Scientist: The target is an archaeal ferritin/DPS domain-containing protein: MGKKAREIVEISVPEIISDLNRAYADEWLSLYLFWYSSRTTINSNLKLIFEKIYLRDLKHAELLSSRIKTLGGSIIYNPSEMIRIGNCKYPESINSKNEKEMIESLLSFKRCLIEVFNRLIKKTHGKDFITYGIVQEIIKEEIEDEEILESII

The starting binder is a nanobody, numbered sequentially rather than by an antibody scheme: AVQLQASGGGFVQPGGSLRLSCAASGFKISFLNVGWFRQAPGKEREFVSAIDNKHGNTYYADSVKGRFTISRDNSKNTVYLQMNSLRAEDTATYYCAALQANVSTDPDDYTYWGQGTQVTVSS

Folding the sequences together gives this model.
Amino acid sequence: MGKKAREIVEISVPEIISDLNRAYADEWLSLYLFWYSSRTTINSNLKLIFEKIYLRDLKHAELLSSRIKTLGGSIIYNPSEMIRIGNCKYPESINSKNEKEMIESLLSFKRCLIEVFNRLIKKTHGKDFITYGIVQEIIKEEIEDEEILESII
Amino acid sequence: AVQLQASGGGFVQPGGSLRLSCAASGFKISFLNVGWFRQAPGKEREFVSAIDNKHGNTYYADSVKGRFTISRDNSKNTVYLQMNSLRAEDTATYYCAALQANVSTDPDDYTYWGQGTQVTVSS
Repeated sequence: MGKKAREIVEISVPEIISDLNRAYADEWLSLYLFWYSSRTTINSNLKLIFEKIYLRDLKHAELLSSRIKTLGGSIIYNPSEMIRIGNCKYPESINSKNEKEMIESLLSFKRCLIEVFNRLIKKTHGKDFITYGIVQEIIKEEIEDEEILESII
Repeated sequence: AVQLQASGGGFVQPGGSLRLSCAASGFKISFLNVGWFRQAPGKEREFVSAIDNKHGNTYYADSVKGRFTISRDNSKNTVYLQMNSLRAEDTATYYCAALQANVSTDPDDYTYWGQGTQVTVSS
């Protein structure tokens, strides 16, 4: 599957698949962090903001999974592997009763995602045009999420 | 804002030792992956060592493996590079750098940079 799609990639396809899986894991971890926060906050405005963000994380996971499959890779199945291979350190706890602390933890995770996708942008530029385009769309939305979270602290 | 302050450089004879420090402020060092890079005159920055934020795994360039040891003290918000058995080729400006995402040997991946500290190994 995707024979020509892989042949036009000018960098190691197994390496890109690995990098995409790590970013895929990060998106699922972000999704769960924002899901948990949306379900535990008593602030209805924060709930709506967190819901919008985890829906974007889901969209990002879908885009990454589709690209991995087109490149001939397999997406991670085991949730414990997502924590192990993910780029971003999962926070030890989220305290929804301290809104500032909660938002700072979520913001830190989003800033790590921006670093992850910036690294992928640089690695794929001029070498894997399709991955570059997908990642560019994702990082734009991650930067928007950063701005939203900064505005409500 | 995250700020990194590198220190501990100096003049030392071959075979000697130095300990570099990278003190962080504005962020907990336990959430940062911290790397050391060095740059000799006319050369590009090269990876020396790093310590990750997940399990404290350490990484070393082949040229320093067995001679240098990286460590982290969370209570002092500081990363250290113990440099033993120093050689003339270790002469360089040493920079500490940090990022939140997984450790990298590519200096362009690092978001935060300290000022350099000079290490000179000469007879």

Where does it sit?

Colleague: Its CDR3 lies along a target helix bearing Ser108, Cys112, Glu115 and Arg119, while CDR1 and CDR2 meet a target loop around Lys89. Every structure and binding effect here is computed, not measured.

Scientist: The first variant changes the binder's phenylalanine 27 to tryptophan, phenylalanine 31 to tyrosine and leucine 99 to lysine. On the target, Phe27 grazes Ser108, Phe31 rests against Lys89, and Leu99 brushes Glu115 and Arg119. What happens?

Colleague: Computed binding is about the same, so the starting design stays. Trp27 meets target Leu107 and Ser108, Tyr31 hydrogen-bonds to Ser105, and Lys99 forms a salt bridge with Glu115. Binder Ser30 and Gln100 lose hydrogen bonds, perhaps offsetting those gains.

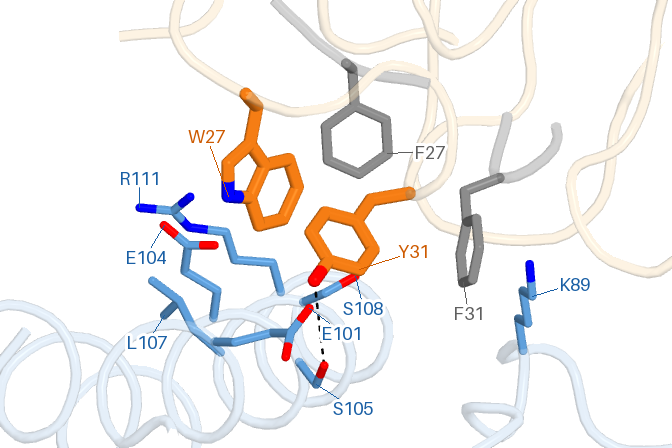
Phenylalanine 31 to tyrosine and phenylalanine 27 to tryptophan, old side chains gray and new orange, with target residues including Ser105 and Ser108 blue. Dashes in these pictures mark polar contacts in a single prediction; some don't hold up in repeat predictions, and the text doesn't count them.

Scientist: What about asparagine 102 to phenylalanine alone? The asparagine hydrogen-bonds to target Asn87 and, through its backbone, Arg119.

Colleague: Computed binding goes up, making this the best design so far. Phe102 lies against target Glu115 and Arg119, and covering their carbon stems probably outweighs the lost polar contacts.

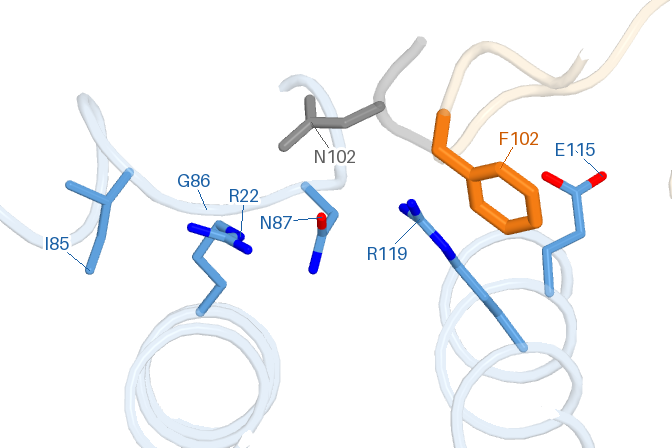
Asparagine 102 to phenylalanine, beside target Asn87, Glu115 and Arg119.

Scientist: On that design, take asparagine 53 to glycine, leucine 99 to isoleucine and phenylalanine 102 to leucine. Asn53's backbone bonds to target Lys89, Leu99 touches Glu115, and Phe102 covers Glu115 and Arg119.

Colleague: Computed binding goes down sharply. The variant cannot be placed reliably, so contacts offer no explanation.

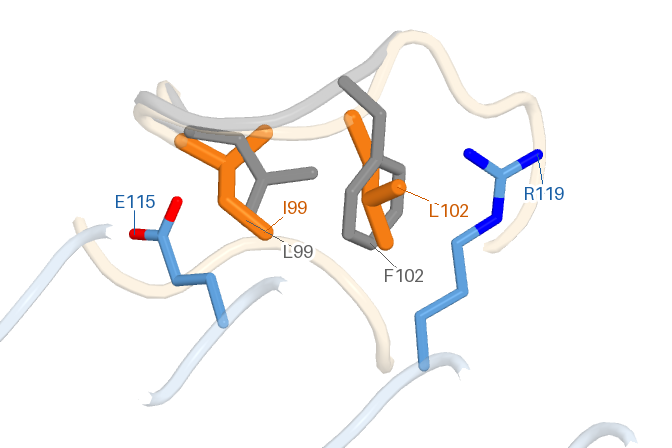
Phenylalanine 102 to leucine and leucine 99 to isoleucine, overlaid on the earlier pose near target Glu115 and Arg119.

Scientist: And phenylalanine 27 to tyrosine, leucine 99 to arginine and glutamine 100 to histidine? Phe27 touches target Ser108 and Leu99 touches Glu115, while Gln100 hydrogen-bonds to Ser108 and leans on Cys112.

Colleague: That sends computed binding down. Tyr27 bonds to target Ser108, Arg99 pairs with Glu115, and His100 contacts Arg111, Cys112 and Glu115. Losing glutamine's bonds to Ser108 may cost more than histidine returns, though no mutation is isolated.

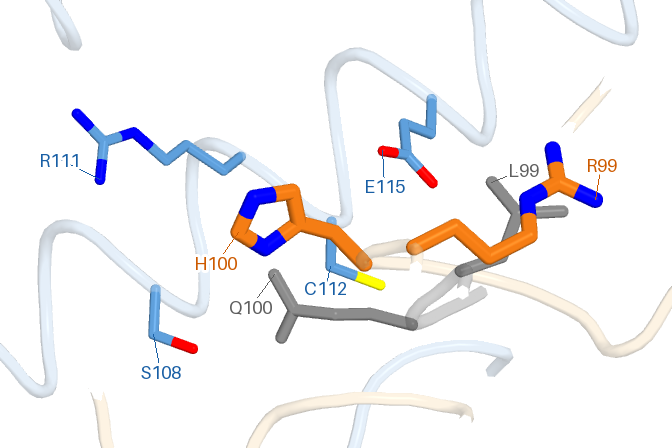
Glutamine 100 to histidine and leucine 99 to arginine, near target Arg111, Cys112 and Glu115.

Scientist: Next are phenylalanine 31 to aspartate, alanine 101 to arginine and threonine 111 to serine. Phe31 sits against target Lys89 and Pro91. Binder Thr111 and the Ala101 backbone both bond to target Glu115.

Colleague: Computed binding goes far down, with no dependable structure to show which mutation is responsible.

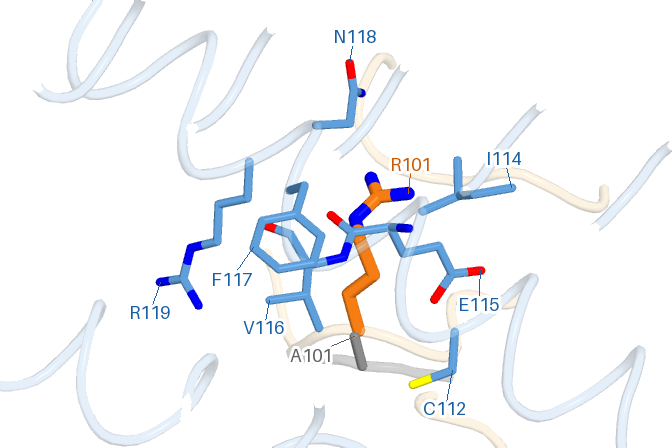
Alanine 101 to arginine, overlaid on the earlier pose near target Glu115, Val116 and Arg119.

Scientist: What does phenylalanine 31 to tyrosine do by itself, starting from those contacts with target Lys89 and Pro91?

Colleague: Computed binding holds roughly level, so Phe31 stays. Tyrosine touches the same two residues, and its hydroxyl apparently finds no partner there.

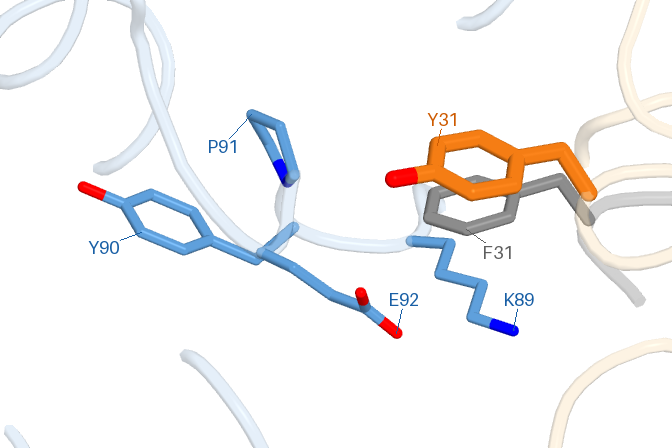
Phenylalanine 31 to tyrosine, beside target Lys89 and Pro91.

Scientist: Consider phenylalanine 27 to tryptophan, leucine 99 to lysine and glutamine 100 to tyrosine. Phe27 still touches target Ser108, Leu99 meets Glu115, and the Gln100 side chain reaches Ser108 and Cys112.

Colleague: Computed binding goes up, and all three carry forward. Trp27 nestles against target Glu104, Leu107 and Ile153 and bonds to Ser108, while Lys99 pairs with Glu115. Tyr100 spans target Ser108, Arg111, Cys112 and Glu115, hydrogen-bonding to Arg111. Binder Phe31 also shifts from the loop to the helix. The larger rings plausibly cover the helix better, but the credit belongs to the combination.

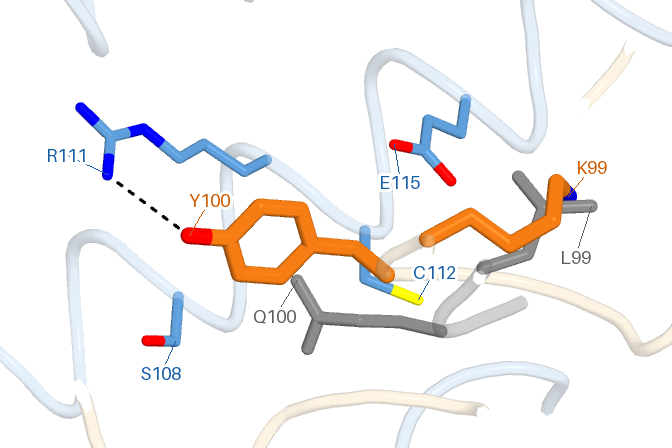
Glutamine 100 to tyrosine and leucine 99 to lysine, near target Ser108, Arg111 and Glu115.

Scientist: Then tyrosine 100 to glutamate, replacing the ring that spans those four target residues?

Colleague: Computed binding goes down steeply. Glu100 still touches target Arg111 and Cys112, but brings a negative charge close to Glu115. Repulsion and the missing ring probably both matter.

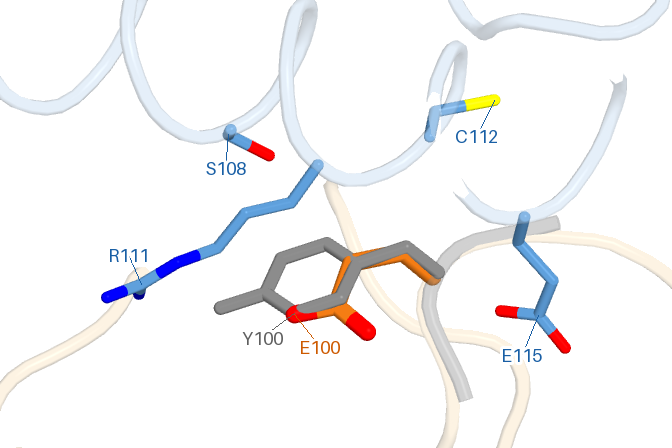
Tyrosine 100 to glutamate, beside target Arg111, Cys112 and Glu115.

Scientist: How about isoleucine 29 to valine, phenylalanine 31 to tyrosine and phenylalanine 102 to asparagine? Ile29 has no lasting contact. Phe31 now lies on target Glu104, Ser105 and Ser108, and Phe102 on Asn87, Val116 and Arg119.

Colleague: Up goes computed binding, and this becomes the best design so far. Tyr31 adds a hydrogen bond to target Ser105, and the restored Asn102 bonds to the backbone of Gly86 and Asn87. Binder Lys28 and Asp109 gain salt bridges to target Glu104 and Arg119, while Lys99 loses its own. The added polar contacts may explain the gain. Position 102 has now changed in both directions in improved variants, suggesting that its preference depends on its surroundings.

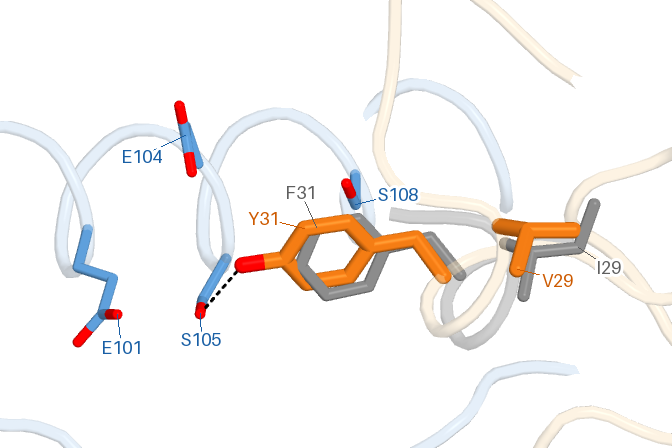
Phenylalanine 31 to tyrosine and isoleucine 29 to valine, with target Glu104, Ser105 and Ser108.

Scientist: From there, take tyrosine 31 to asparagine, tyrosine 100 to glutamine and aspartate 108 to tyrosine. The tyrosines lie on the helix, bonding to target Ser105 and Arg111, and binder Asp108 only skims target Lys122.

Colleague: Computed binding goes down a long way. No trustworthy placement emerges, so blaming the two lost rings is only a guess.

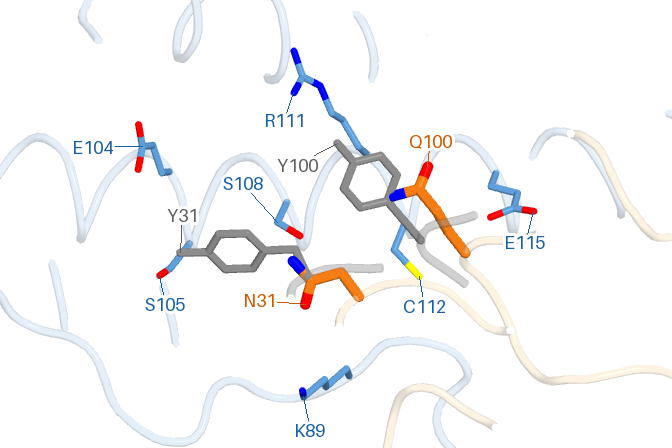
Tyrosine 100 to glutamine and tyrosine 31 to asparagine, near target Ser105, Ser108 and Arg111.

Scientist: What of tryptophan 27 to tyrosine, serine 30 to tryptophan and aspartate 109 to tryptophan? Trp27 contacts target Glu104, Leu107, Ser108 and Ile153, Ser30's backbone bonds to Lys89, and Asp109 pairs with Arg119.

Colleague: Here computed binding goes down. Tyr27 bonds to the target backbone at Glu104 and Ser108 but misses Leu107 and Ile153. Trp30 hardly reaches target Lys89, and Trp109 rests on Arg119 without a salt bridge. Any of these losses could contribute.

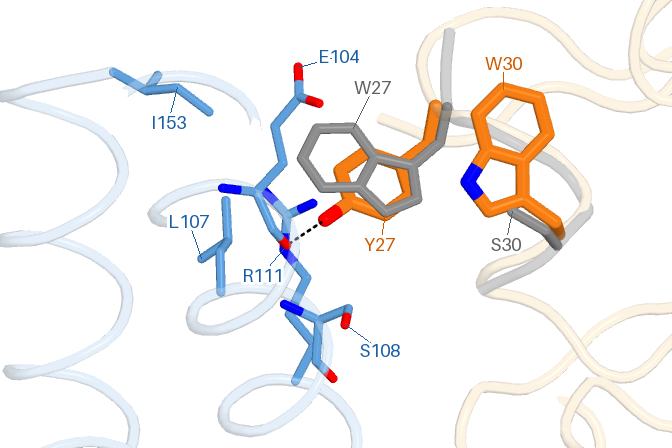
Tryptophan 27 to tyrosine and serine 30 to tryptophan, with target Glu104, Leu107 and Ile153.

Scientist: Another variant has tyrosine 100 to arginine, asparagine 102 to threonine and aspartate 106 to glutamate. Tyr100 stretches from target Ser108 to Glu115, Asn102 holds Gly86 and Asn87, and binder Asp106 has no stable partner.

Colleague: Computed binding goes down with these. Arg100 covers the same residues but puts a positive charge near target Arg111, a likely penalty. Thr102 bonds to target Arg22 and Asn87 but not Gly86, and binder Glu106 remains unengaged.

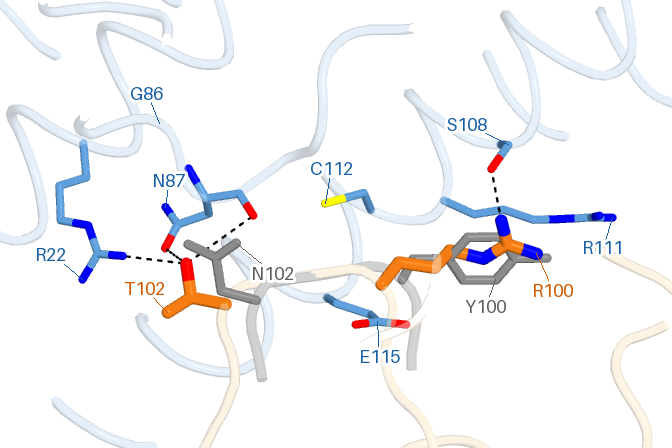
Tyrosine 100 to arginine and asparagine 102 to threonine, near target Arg22, Asn87 and Arg111.

Scientist: And tryptophan 27 to histidine, tyrosine 100 to asparagine and alanine 101 to tyrosine? Trp27 sits by target Leu107 and Ile153, Tyr100 lies over Arg111 and Cys112, and Ala101's backbone bonds to Glu115.

Colleague: They take computed binding far down and leave the binder's position uncertain. Shrinking two large contact residues could be the cause, as could crowding at 101.

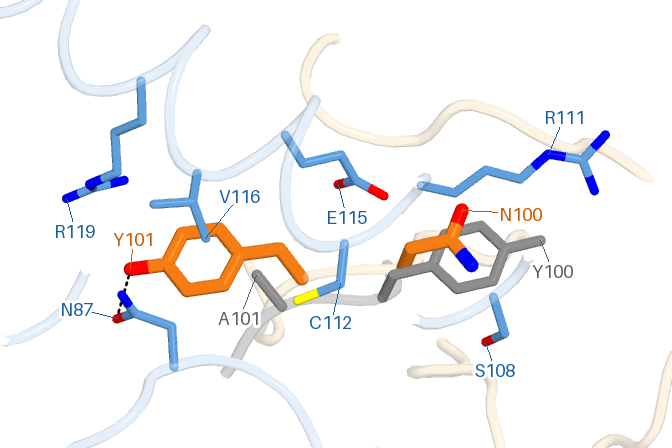
Tyrosine 100 to asparagine and alanine 101 to tyrosine, near target Cys112, Glu115 and Val116.

Scientist: What about just lysine 54 to tryptophan? The lysine bonds to the backbone of target Gly86 and lies along Lys89.

Colleague: Computed binding goes down heavily. Trp54 touches target Lys89 and Tyr90, but the Gly86 bond is gone. This loop seems to suit a slender, flexible hydrogen-bond donor better than a bulky ring.

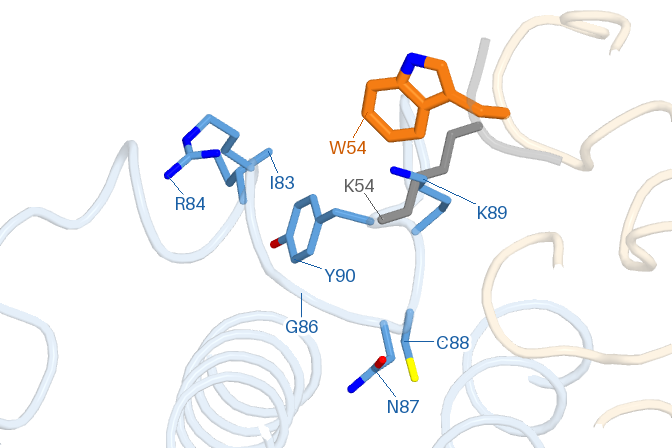
Lysine 54 to tryptophan, beside target Gly86, Lys89 and Tyr90.

Scientist: Now take asparagine 53 to glutamine, tyrosine 100 to asparagine and asparagine 102 to serine. Asn53 contacts target Lys89, Tyr100 the helix around Cys112, and Asn102 both Gly86 and Asn87.

Colleague: Computed binding goes down by a wide margin, and the structure is too uncertain to interpret. The result does match every other variant that replaces Tyr100.

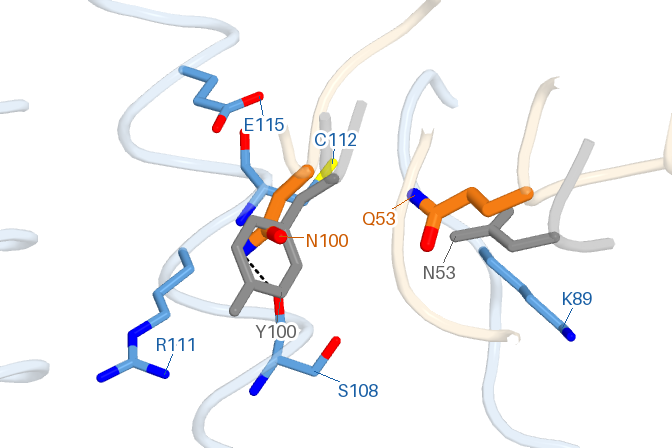
Tyrosine 100 to asparagine and asparagine 53 to glutamine, with target Lys89, Arg111 and Glu115.

Scientist: Which design comes out best overall?

Colleague: The one carrying Trp27, Val29, Tyr31, Lys99 and Tyr100, with Asn102 restored. Its computed binding is far above the starting design's, and its interface is confidently predicted: AVQLQASGGGFVQPGGSLRLSCAASGWKVSYLNVGWFRQAPGKEREFVSAIDNKHGNTYYADSVKGRFTISRDNSKNTVYLQMNSLRAEDTATYYCAAKYANVSTDPDDYTYWGQGTQVTVSS

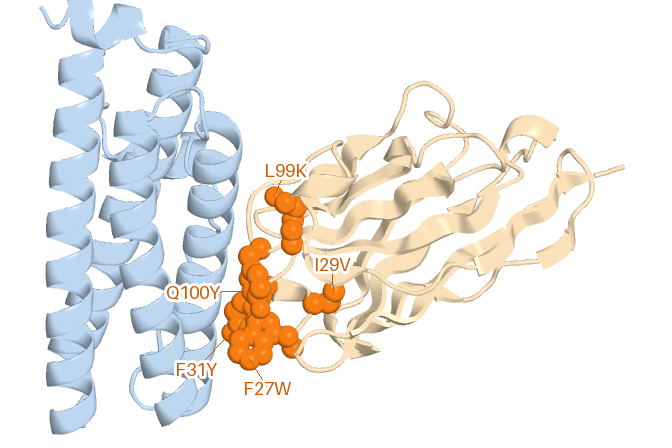
The final complex, target pale blue and binder pale orange, with side chains that differ from the start as orange spheres.

Scientist: So what does this target want from a binder?

Colleague: Along the target helix, the predictions favor aromatic side chains that also hydrogen-bond: binder Tyr100 over Arg111 and Cys112, Trp27 by Leu107 and Ser108, and Tyr31 at Ser105. Tyr100 has the firmest support, since the other two improve designs only in combinations.

At the target loop, they favor polar residues, with binder Lys54 and Asn102 bonding to the backbone and Asn53 meeting Lys89, although phenylalanine at 102 helps in the starting context. The best design also keeps its small Ala101 and its Thr111 bonded to target Glu115, and pairs Lys28 and Asp109 with target Glu104 and Arg119.

They disfavor a bulky ring at binder position 54, smaller replacements for the rings on the helix, and either charge at position 100, which sits close to both target Arg111 and Glu115.